# Reading a nanobody interface, substitution by substitution

The starting design is a 118-residue nanobody that has no well-defined modelled position on its target, a nuclear transport factor 2 family protein from Empedobacter falsenii. All structures and outcomes here are computed rather than measured, and real binding may differ.

Target: MQQAHSIGDKDLTVVDKYIAPEYIQHNPNVADGSEAFKKAAEGWFKGAPKTKIDVQHIAAEGDLVFLHIKNINPDGSLKSTTDIFRLKDGKIVEHWDVHQDVPKESANLHTMF

Starting nanobody: EVQLVESGGGLVQPGGSLRLSCTASGMEFFNDIVGWYRQAPGNQRELAATILIFGIEKYADSVKGRFTISRDKNTVYLQMNSLKPEDTAVYYCHLTAPLEGGTTRQYWGQGTQVTVSS

In silico complex, binder last:
Amino acid sequence: MQQAHSIGDKDLTVVDKYIAPEYIQHNPNVADGSEAFKKAAEGWFKGAPKTKIDVQHIAAEGDLVFLHIKNINPDGSLKSTTDIFRLKDGKIVEHWDVHQDVPKESANLHTMF
Amino acid sequence: EVQLVESGGGLVQPGGSLRLSCTASGMEFFNDIVGWYRQAPGNQRELAATILIFGIEKYADSVKGRFTISRDKNTVYLQMNSLKPEDTAVYYCHLTAPLEGGTTRQYWGQGTQVTVSS
Repeated sequence: MQQAHSIGDKDLTVVDKYIAPEYIQHNPNVADGSEAFKKAAEGWFKGAPKTKIDVQHIAAEGDLVFLHIKNINPDGSLKSTTDIFRLKDGKIVEHWDVHQDVPKESANLHTMF
Repeated sequence: EVQLVESGGGLVQPGGSLRLSCTASGMEFFNDIVGWYRQAPGNQRELAATILIFGIEKYADSVKGRFTISRDKNTVYLQMNSLKPEDTAVYYCHLTAPLEGGTTRQYWGQGTQVTVSS
């Protein structure tokens, strides 16, 4: 089994492939443990359409990976998200994130992306 | 050392299809970033499609719906359907690895020519 195009598929076994059981969460609104993360991340791996994770920028340093994501709130408004993952043996073992809603007015002429 | 070898390029008519392959020697893909960039004459190299960490696929807007990226343990594929003259370019396999420990490096293939012309 593989593979990138099936990650957002219907099989939670793929989520288990990438998330370690000893997963540590730093988002104060998400409980520790892989089960809480898997629930929160279902949209990333199972949501339709599967290509809707809009990664703007990505960087890696040591065992950390940083993703800047253009998110869409349920009401259709935009949110800028930064996810930080620590990897071990190809699995996520630790997660931080930061979110900021995109306001209707900006002090400048640029997007948040 | 890691080497990337592309294959599958060629000449095709508009509306046709091609499938590119890129095989990594010296390693198997793990949780690394691997994909395809392309460069048309006179242009800068641009992303066509890549598989990011966790299997997240990212496509250039110009190829969404027409190109599909996939991989197995040491080979990444690009299925290109409904090809247009604008897709004419040299296509390069690109790998960013490792993402865990060590020094992360970028590796490029030698490129494979795709020409879409009537």

Residues are numbered sequentially along each chain, not by an antibody scheme. Each mutant is made from, and compared with, the best design so far, called the working design.

## 1. I51A+I53M+Y59D

These three binder residues lie in CDR2 and have no reliable contacts yet. What comes of trimming one, making another more flexible and charging the third?

Prediction: The mutant scores below the starting design. It also lacks a settled position, so contacts cannot explain the drop.

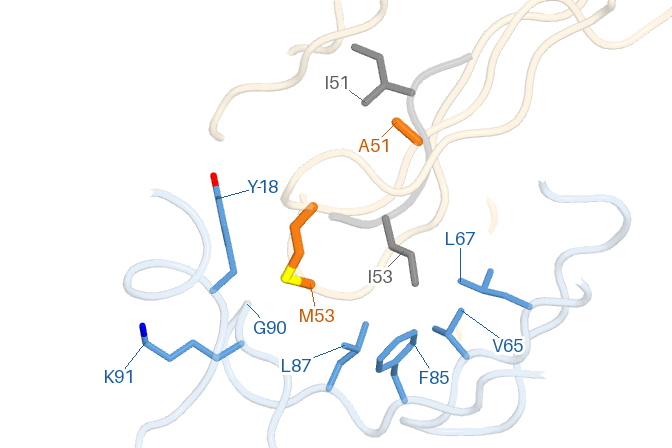
Binder substitutions I53M and I51A near target Y18, V65, L67, F85 and L87, with old side chains gray, new ones orange and target residues blue. The close-ups each come from a single predicted structure, whose polar contacts are dashed; the text counts only contacts that most of the models share.

## 2. K58Y+E100G

Binder K58 in CDR2 and E100 in CDR3 likewise have no established partners. Does replacing both charges help?

Prediction: Computed binding goes down, and the starting design stays. Again there is no dependable interface to interpret.

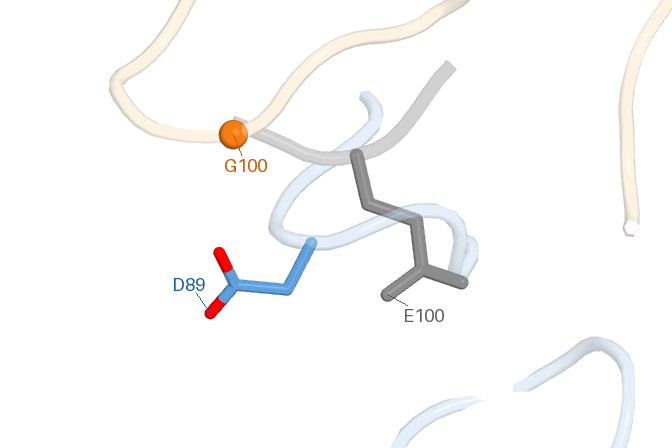
Binder E100G near target D89, with the old binder laid onto the new pose.

## 3. G55D

Binder G55, in CDR2, has neither a side chain nor a known contact. What does an aspartate do here?

Prediction: G55D is predicted to improve binding and becomes the working design. The nanobody now takes a definite position, with D55 forming a salt bridge to target K17 and hydrogen bonding to and resting against target Y18. Pairing with these helix residues probably anchors the loop.

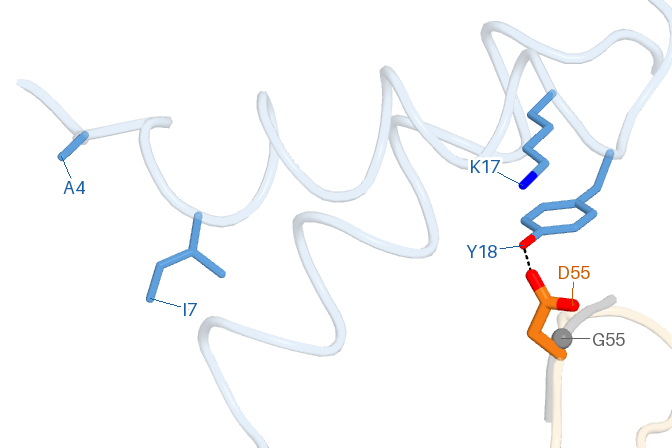
Binder G55D with target A4, I7, K17 and Y18.

## 4. I53F+T104N

Binder I53 lies against target V65, L67 and F85, a hydrophobic patch on the strands. In CDR3, T104 hydrogen bonds to the backbone of target E61 and G62. How do an aromatic ring and an amide compare?

Prediction: Predicted binding is stronger, and both substitutions are kept. F53 retains the old partners and adds target Y18, L87 and I92, while N104 bonds to the backbone of target A60. Binder E57 also gains a salt bridge to target K52. Better filling of the patch is a plausible cause, though this mutant cannot separate the two changes.

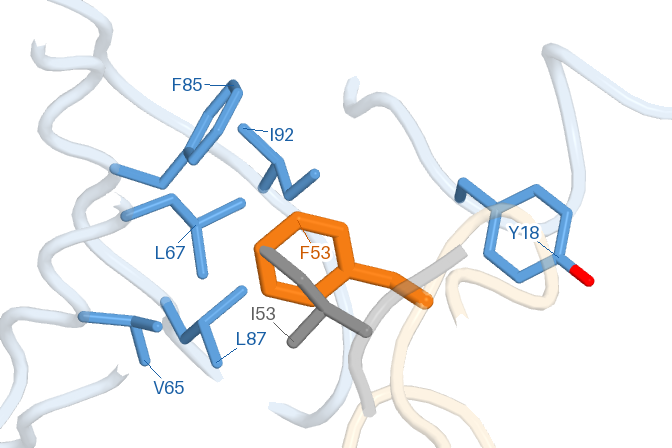
Binder I53F with target Y18, V65, L67, F85, L87 and I92.

## 5. N104Y

Binder N104 hydrogen bonds to the backbone of target A60. Can tyrosine take its place?

Prediction: N104Y is expected to reduce affinity sharply and is dropped. The nanobody loses its defined position. The ring is probably too bulky for a spot that accommodates threonine or asparagine.

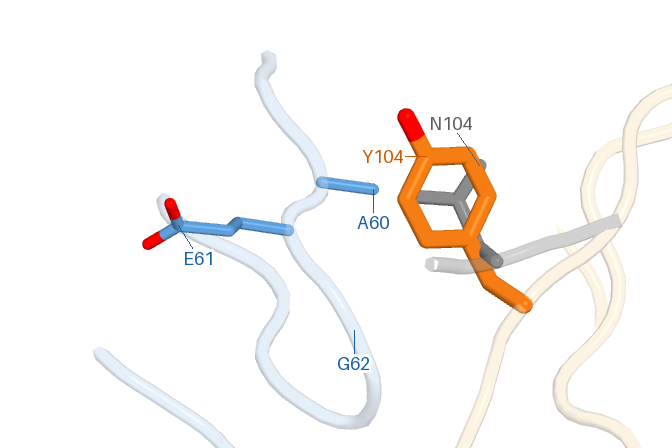
Binder N104Y near target A60, E61 and G62, with the mutant laid onto the earlier design's pose.

## 6. E100G

Binder E100 now sits against target D63. What happens when its side chain is removed?

Prediction: This mutant scores above the working design and replaces it. G100 makes a backbone-to-backbone hydrogen bond with target L87. The backbones of binder G101 and G102 bond to target D63, while binder L99 gives up its bonds to that loop. Glycine likely relieves repulsion between two acids and lets CDR3 rearrange. The same substitution was part of a losing pair in mutant 2, before the nanobody had settled.

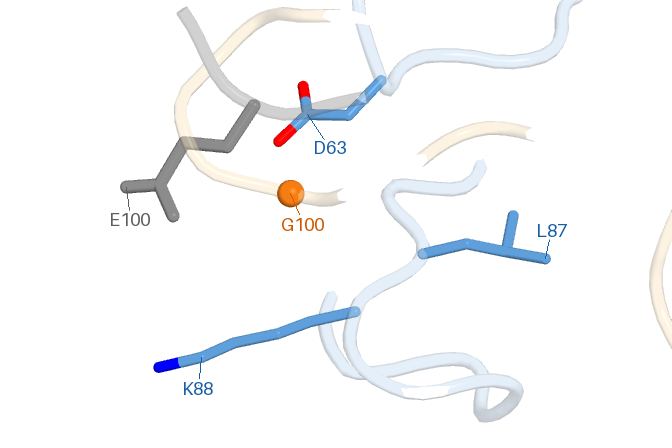
Binder E100G with target D63, L87 and K88.

## 7. F30D+K58Y

Binder F30, in CDR1, leans on target K17 and Y18, and binder K58 lies along target Q56 and I58. What if one position loses a ring and the other gains one?

Prediction: Computed binding goes up, and the pair is carried forward. Y58 covers target V55 and I58, while D30 only grazes target K17. Tyrosine may suit those nonpolar neighbours, and an acid may suit the lysine, but their shares are unknown.

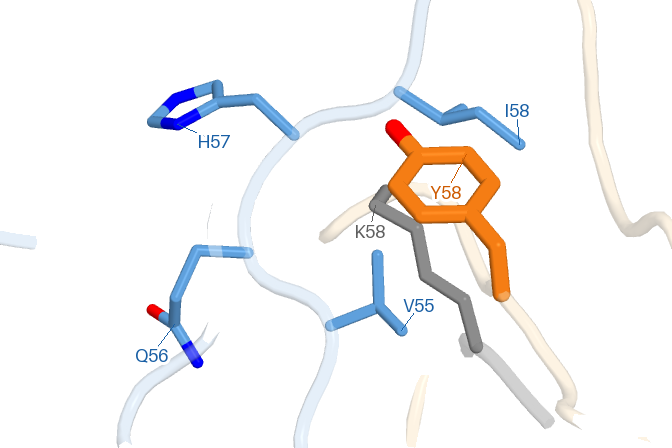
Binder K58Y with target V55, Q56, H57 and I58.

## 8. L52F

Binder L52, in CDR2, touches target L67. Does a larger hydrophobic side chain do better?

Prediction: L52F is predicted to impair binding, so leucine stays. F52 reaches target I58 and V65 as well as L67, so the extra contacts do not explain the result. The ring may crowd a patch that binder F53 already occupies.

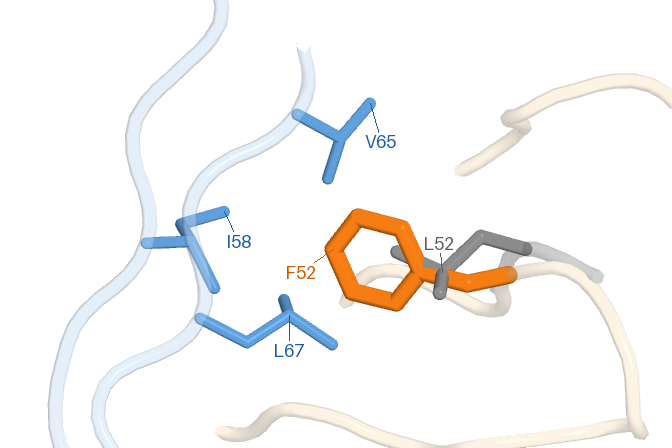
Binder L52F with target I58, V65 and L67.

## 9. F29N+T96L+G101R

Binder F29 in CDR1 and T96 in CDR3 make no lasting contact, while G101 bonds to target D63 through its backbone. How does changing all three fare?

Prediction: The trio is expected to enhance affinity and joins the working design. N29 settles against target D89 and G90, L96 brushes target A60, and R101 keeps the backbone bond. Removing an idle hydrophobic ring or placing positive charge near target D63 could help, although R101 shows no salt bridge and no substitution is tested alone.

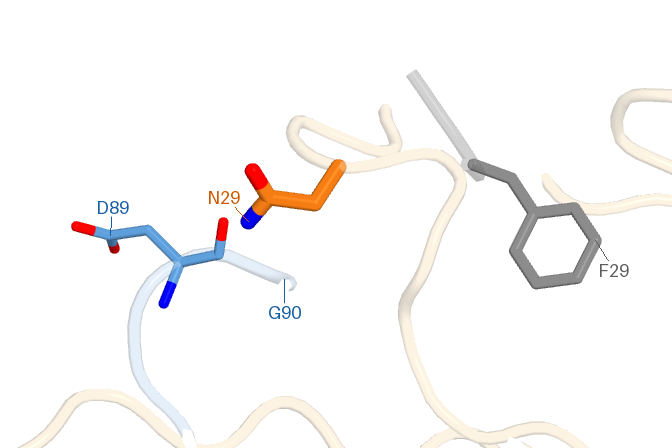
Binder F29N with target D89 and G90, with the old binder laid onto the new pose.

## 10. N29K+N31Q+F54N

Binder N29 touches target D89 and G90, and binder N31 hydrogen bonds to the backbone of target K17 and G90. In CDR2, F54 nestles against target I7, Y18 and I19. Will the site accept longer side chains in CDR1 and an amide in place of that ring?

Prediction: Predicted binding is far weaker, and the mutant is discarded. It no longer holds a clear position. Losing the hydrophobic contacts of F54 is a likely contributor, but the CDR1 changes may also matter.

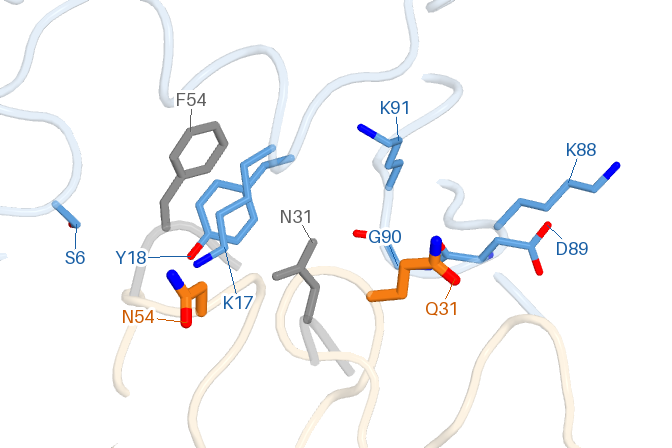
Binder F54N and N31Q near target S6, K17, Y18 and G90, with the mutant laid onto the earlier design's pose.

## 11. Y58T+G102Q

Binder Y58 spans target V55, H57 and I58, and the backbone of binder G102 bonds to target D63. What follows from shrinking the first and enlarging the second?

Prediction: The mutant scores far below the working design and is set aside. The nanobody shifts. T58 hydrogen bonds to the backbone of target I53 and V55 but leaves target H57 and I58, and Q102 loses the bond to D63. Binder D61 also ends up near the like-charged target D54. Either substitution could be behind the shift.

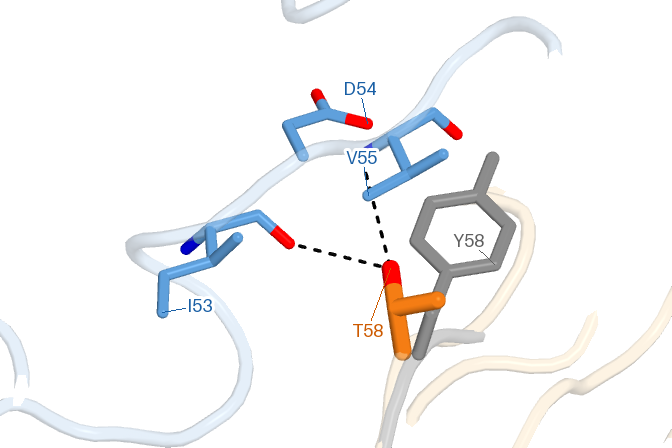
Binder Y58T with target I53, D54 and V55, with the old binder laid onto the new pose.

## 12. I33L

Binder I33, in CDR1, only skims target V65 and L87. Does moving its branch point matter?

Prediction: Computed binding is about the same, so the working design is unchanged. L33 sits more firmly against target V65, but the two similar side chains seem to serve equally well.

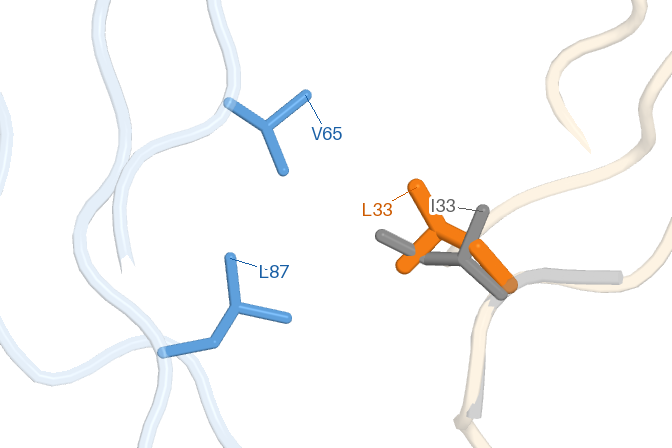
Binder I33L with target V65 and L87.

## 13. N31G+I33L+A97R

Binder N31 lies against target K17, Y18 and G90, with hydrogen bonds to the target backbone. Binder I33 has its light contacts, and A97 in CDR3 has no steady partner. What does this combination do?

Prediction: It is predicted to improve binding, and all three are kept. G31 bonds backbone to backbone with target G90, binder D30 moves against target K17 and Y18, and L33 meets target V65. R97 finds no steady partner. Since I33L alone was neutral, glycine letting CDR1 approach differently is a reasonable guess, though an effect of arginine's charge remains possible.

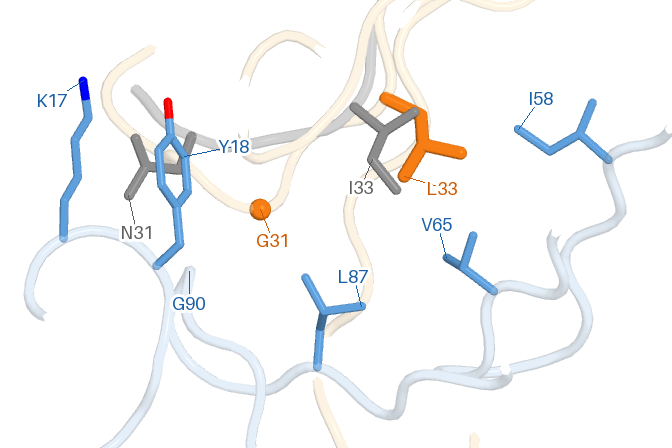
Binder N31G and I33L with target K17, Y18, V65, L87 and G90.

## 14. L96N+N104Q

Binder L96 rests on target A60, and binder N104 hydrogen bonds to the backbone of target G62. How sensitive are these CDR3 positions?

Prediction: The mutant scores level with the working design, which stays. N96 only brushes A60, and Q104 touches G62 without the hydrogen bond. Neither interaction appears essential, unless the two changes offset each other.

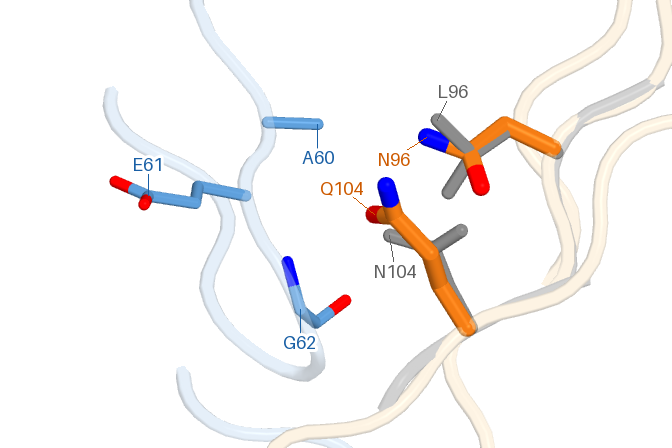
Binder N104Q and L96N with target A60, E61 and G62.

## 15. F53L

Binder F53 contacts target Y18, V65, F85, L87 and I92. Can leucine do the same job?

Prediction: Computed binding goes down steeply, so phenylalanine is retained. L53 keeps target F85, L87 and I92 but misses Y18 and V65. Binder D30, G31 and L33 lose contacts too. The ring apparently bridges helix and strands in a way that neither leucine nor the original isoleucine does.

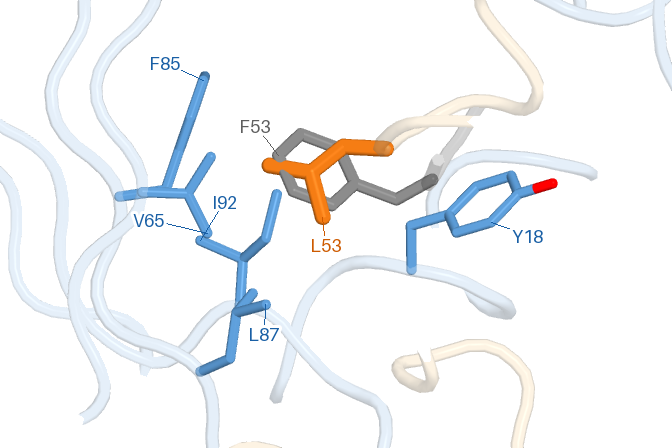
Binder F53L with target Y18, V65, F85, L87 and I92.

## 16. G31D+T103Q

Binder G31 makes its backbone bond with target G90, and T103 in CDR3 lightly touches target G62 and D63. What do larger polar side chains bring?

Prediction: Predicted binding is weaker, and neither is kept. D31 hydrogen bonds to the backbone of target G90 and K91 in place of glycine's backbone pairing. Q103 stays peripheral, and binder L96 leaves target A60. An acid near target D89 may be unfavorable, but the cause is not isolated.

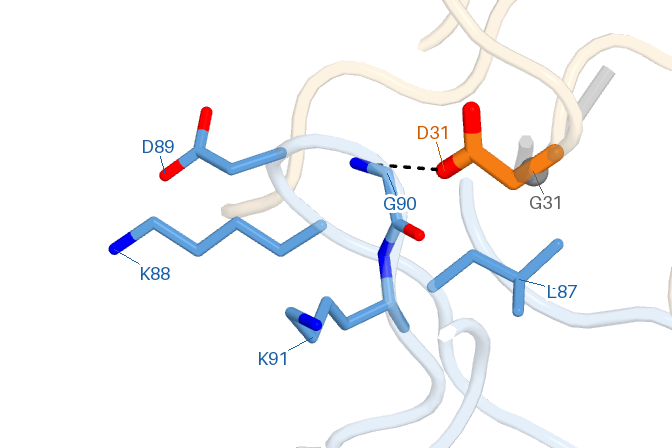
Binder G31D with target L87, K88, D89, G90 and K91.

## What the predictions favor

The best design overall is mutant 13, which scores far above the start and has a confidently modelled interface. It carries F29N+F30D+N31G+I33L+I53F+G55D+K58Y+T96L+A97R+E100G+G101R+T104N.

Final nanobody: EVQLVESGGGLVQPGGSLRLSCTASGMENDGDLVGWYRQAPGNQRELAATILFFDIEYYADSVKGRFTISRDKNTVYLQMNSLKPEDTAVYYCHLLRPLGRGTNRQYWGQGTQVTVSS

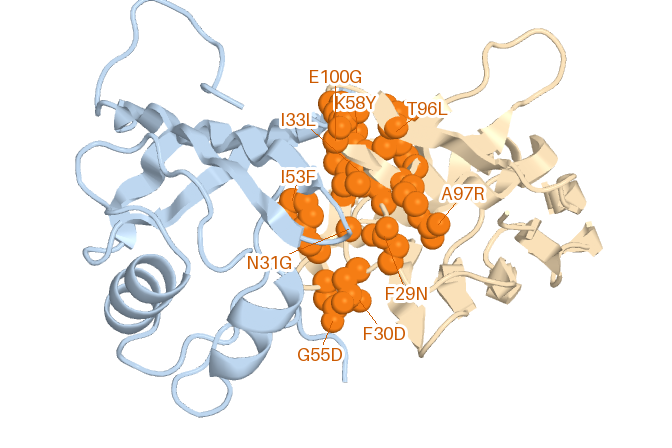
The final complex, with the target pale blue, the binder pale orange and side chains that differ from the start as orange spheres.

The predictions favor a hydrophobic centre built on CDR2. The clearest requirement is phenylalanine at binder position 53, against target Y18, V65, F85, L87 and I92. Beside it, binder L52 meets target I58 and L67, binder F54 meets target V14, Y18, I19 and F37, and binder Y58 covers target V55 and I58.

Around this centre, the favored designs pair acids with target lysines: binder D30 with K17 and binder E57 with K52. Binder D55 first settled the nanobody, but is not among the final contacts. The target's loops are met largely through the binder's backbone, with G31 bonding to target G90, and R101 and G102 to target D63. Glycine suits binder position 100 and probably 31 and 102, while positions 33 and 96 look more tolerant.

The predictions argue against a smaller side chain at binder position 53, an aromatic ring at 52 or 104, and an acid at 100 beside target D63. Replacing the rings at 54 or 58 with small polar residues also looks risky, though each was tested only alongside other substitutions.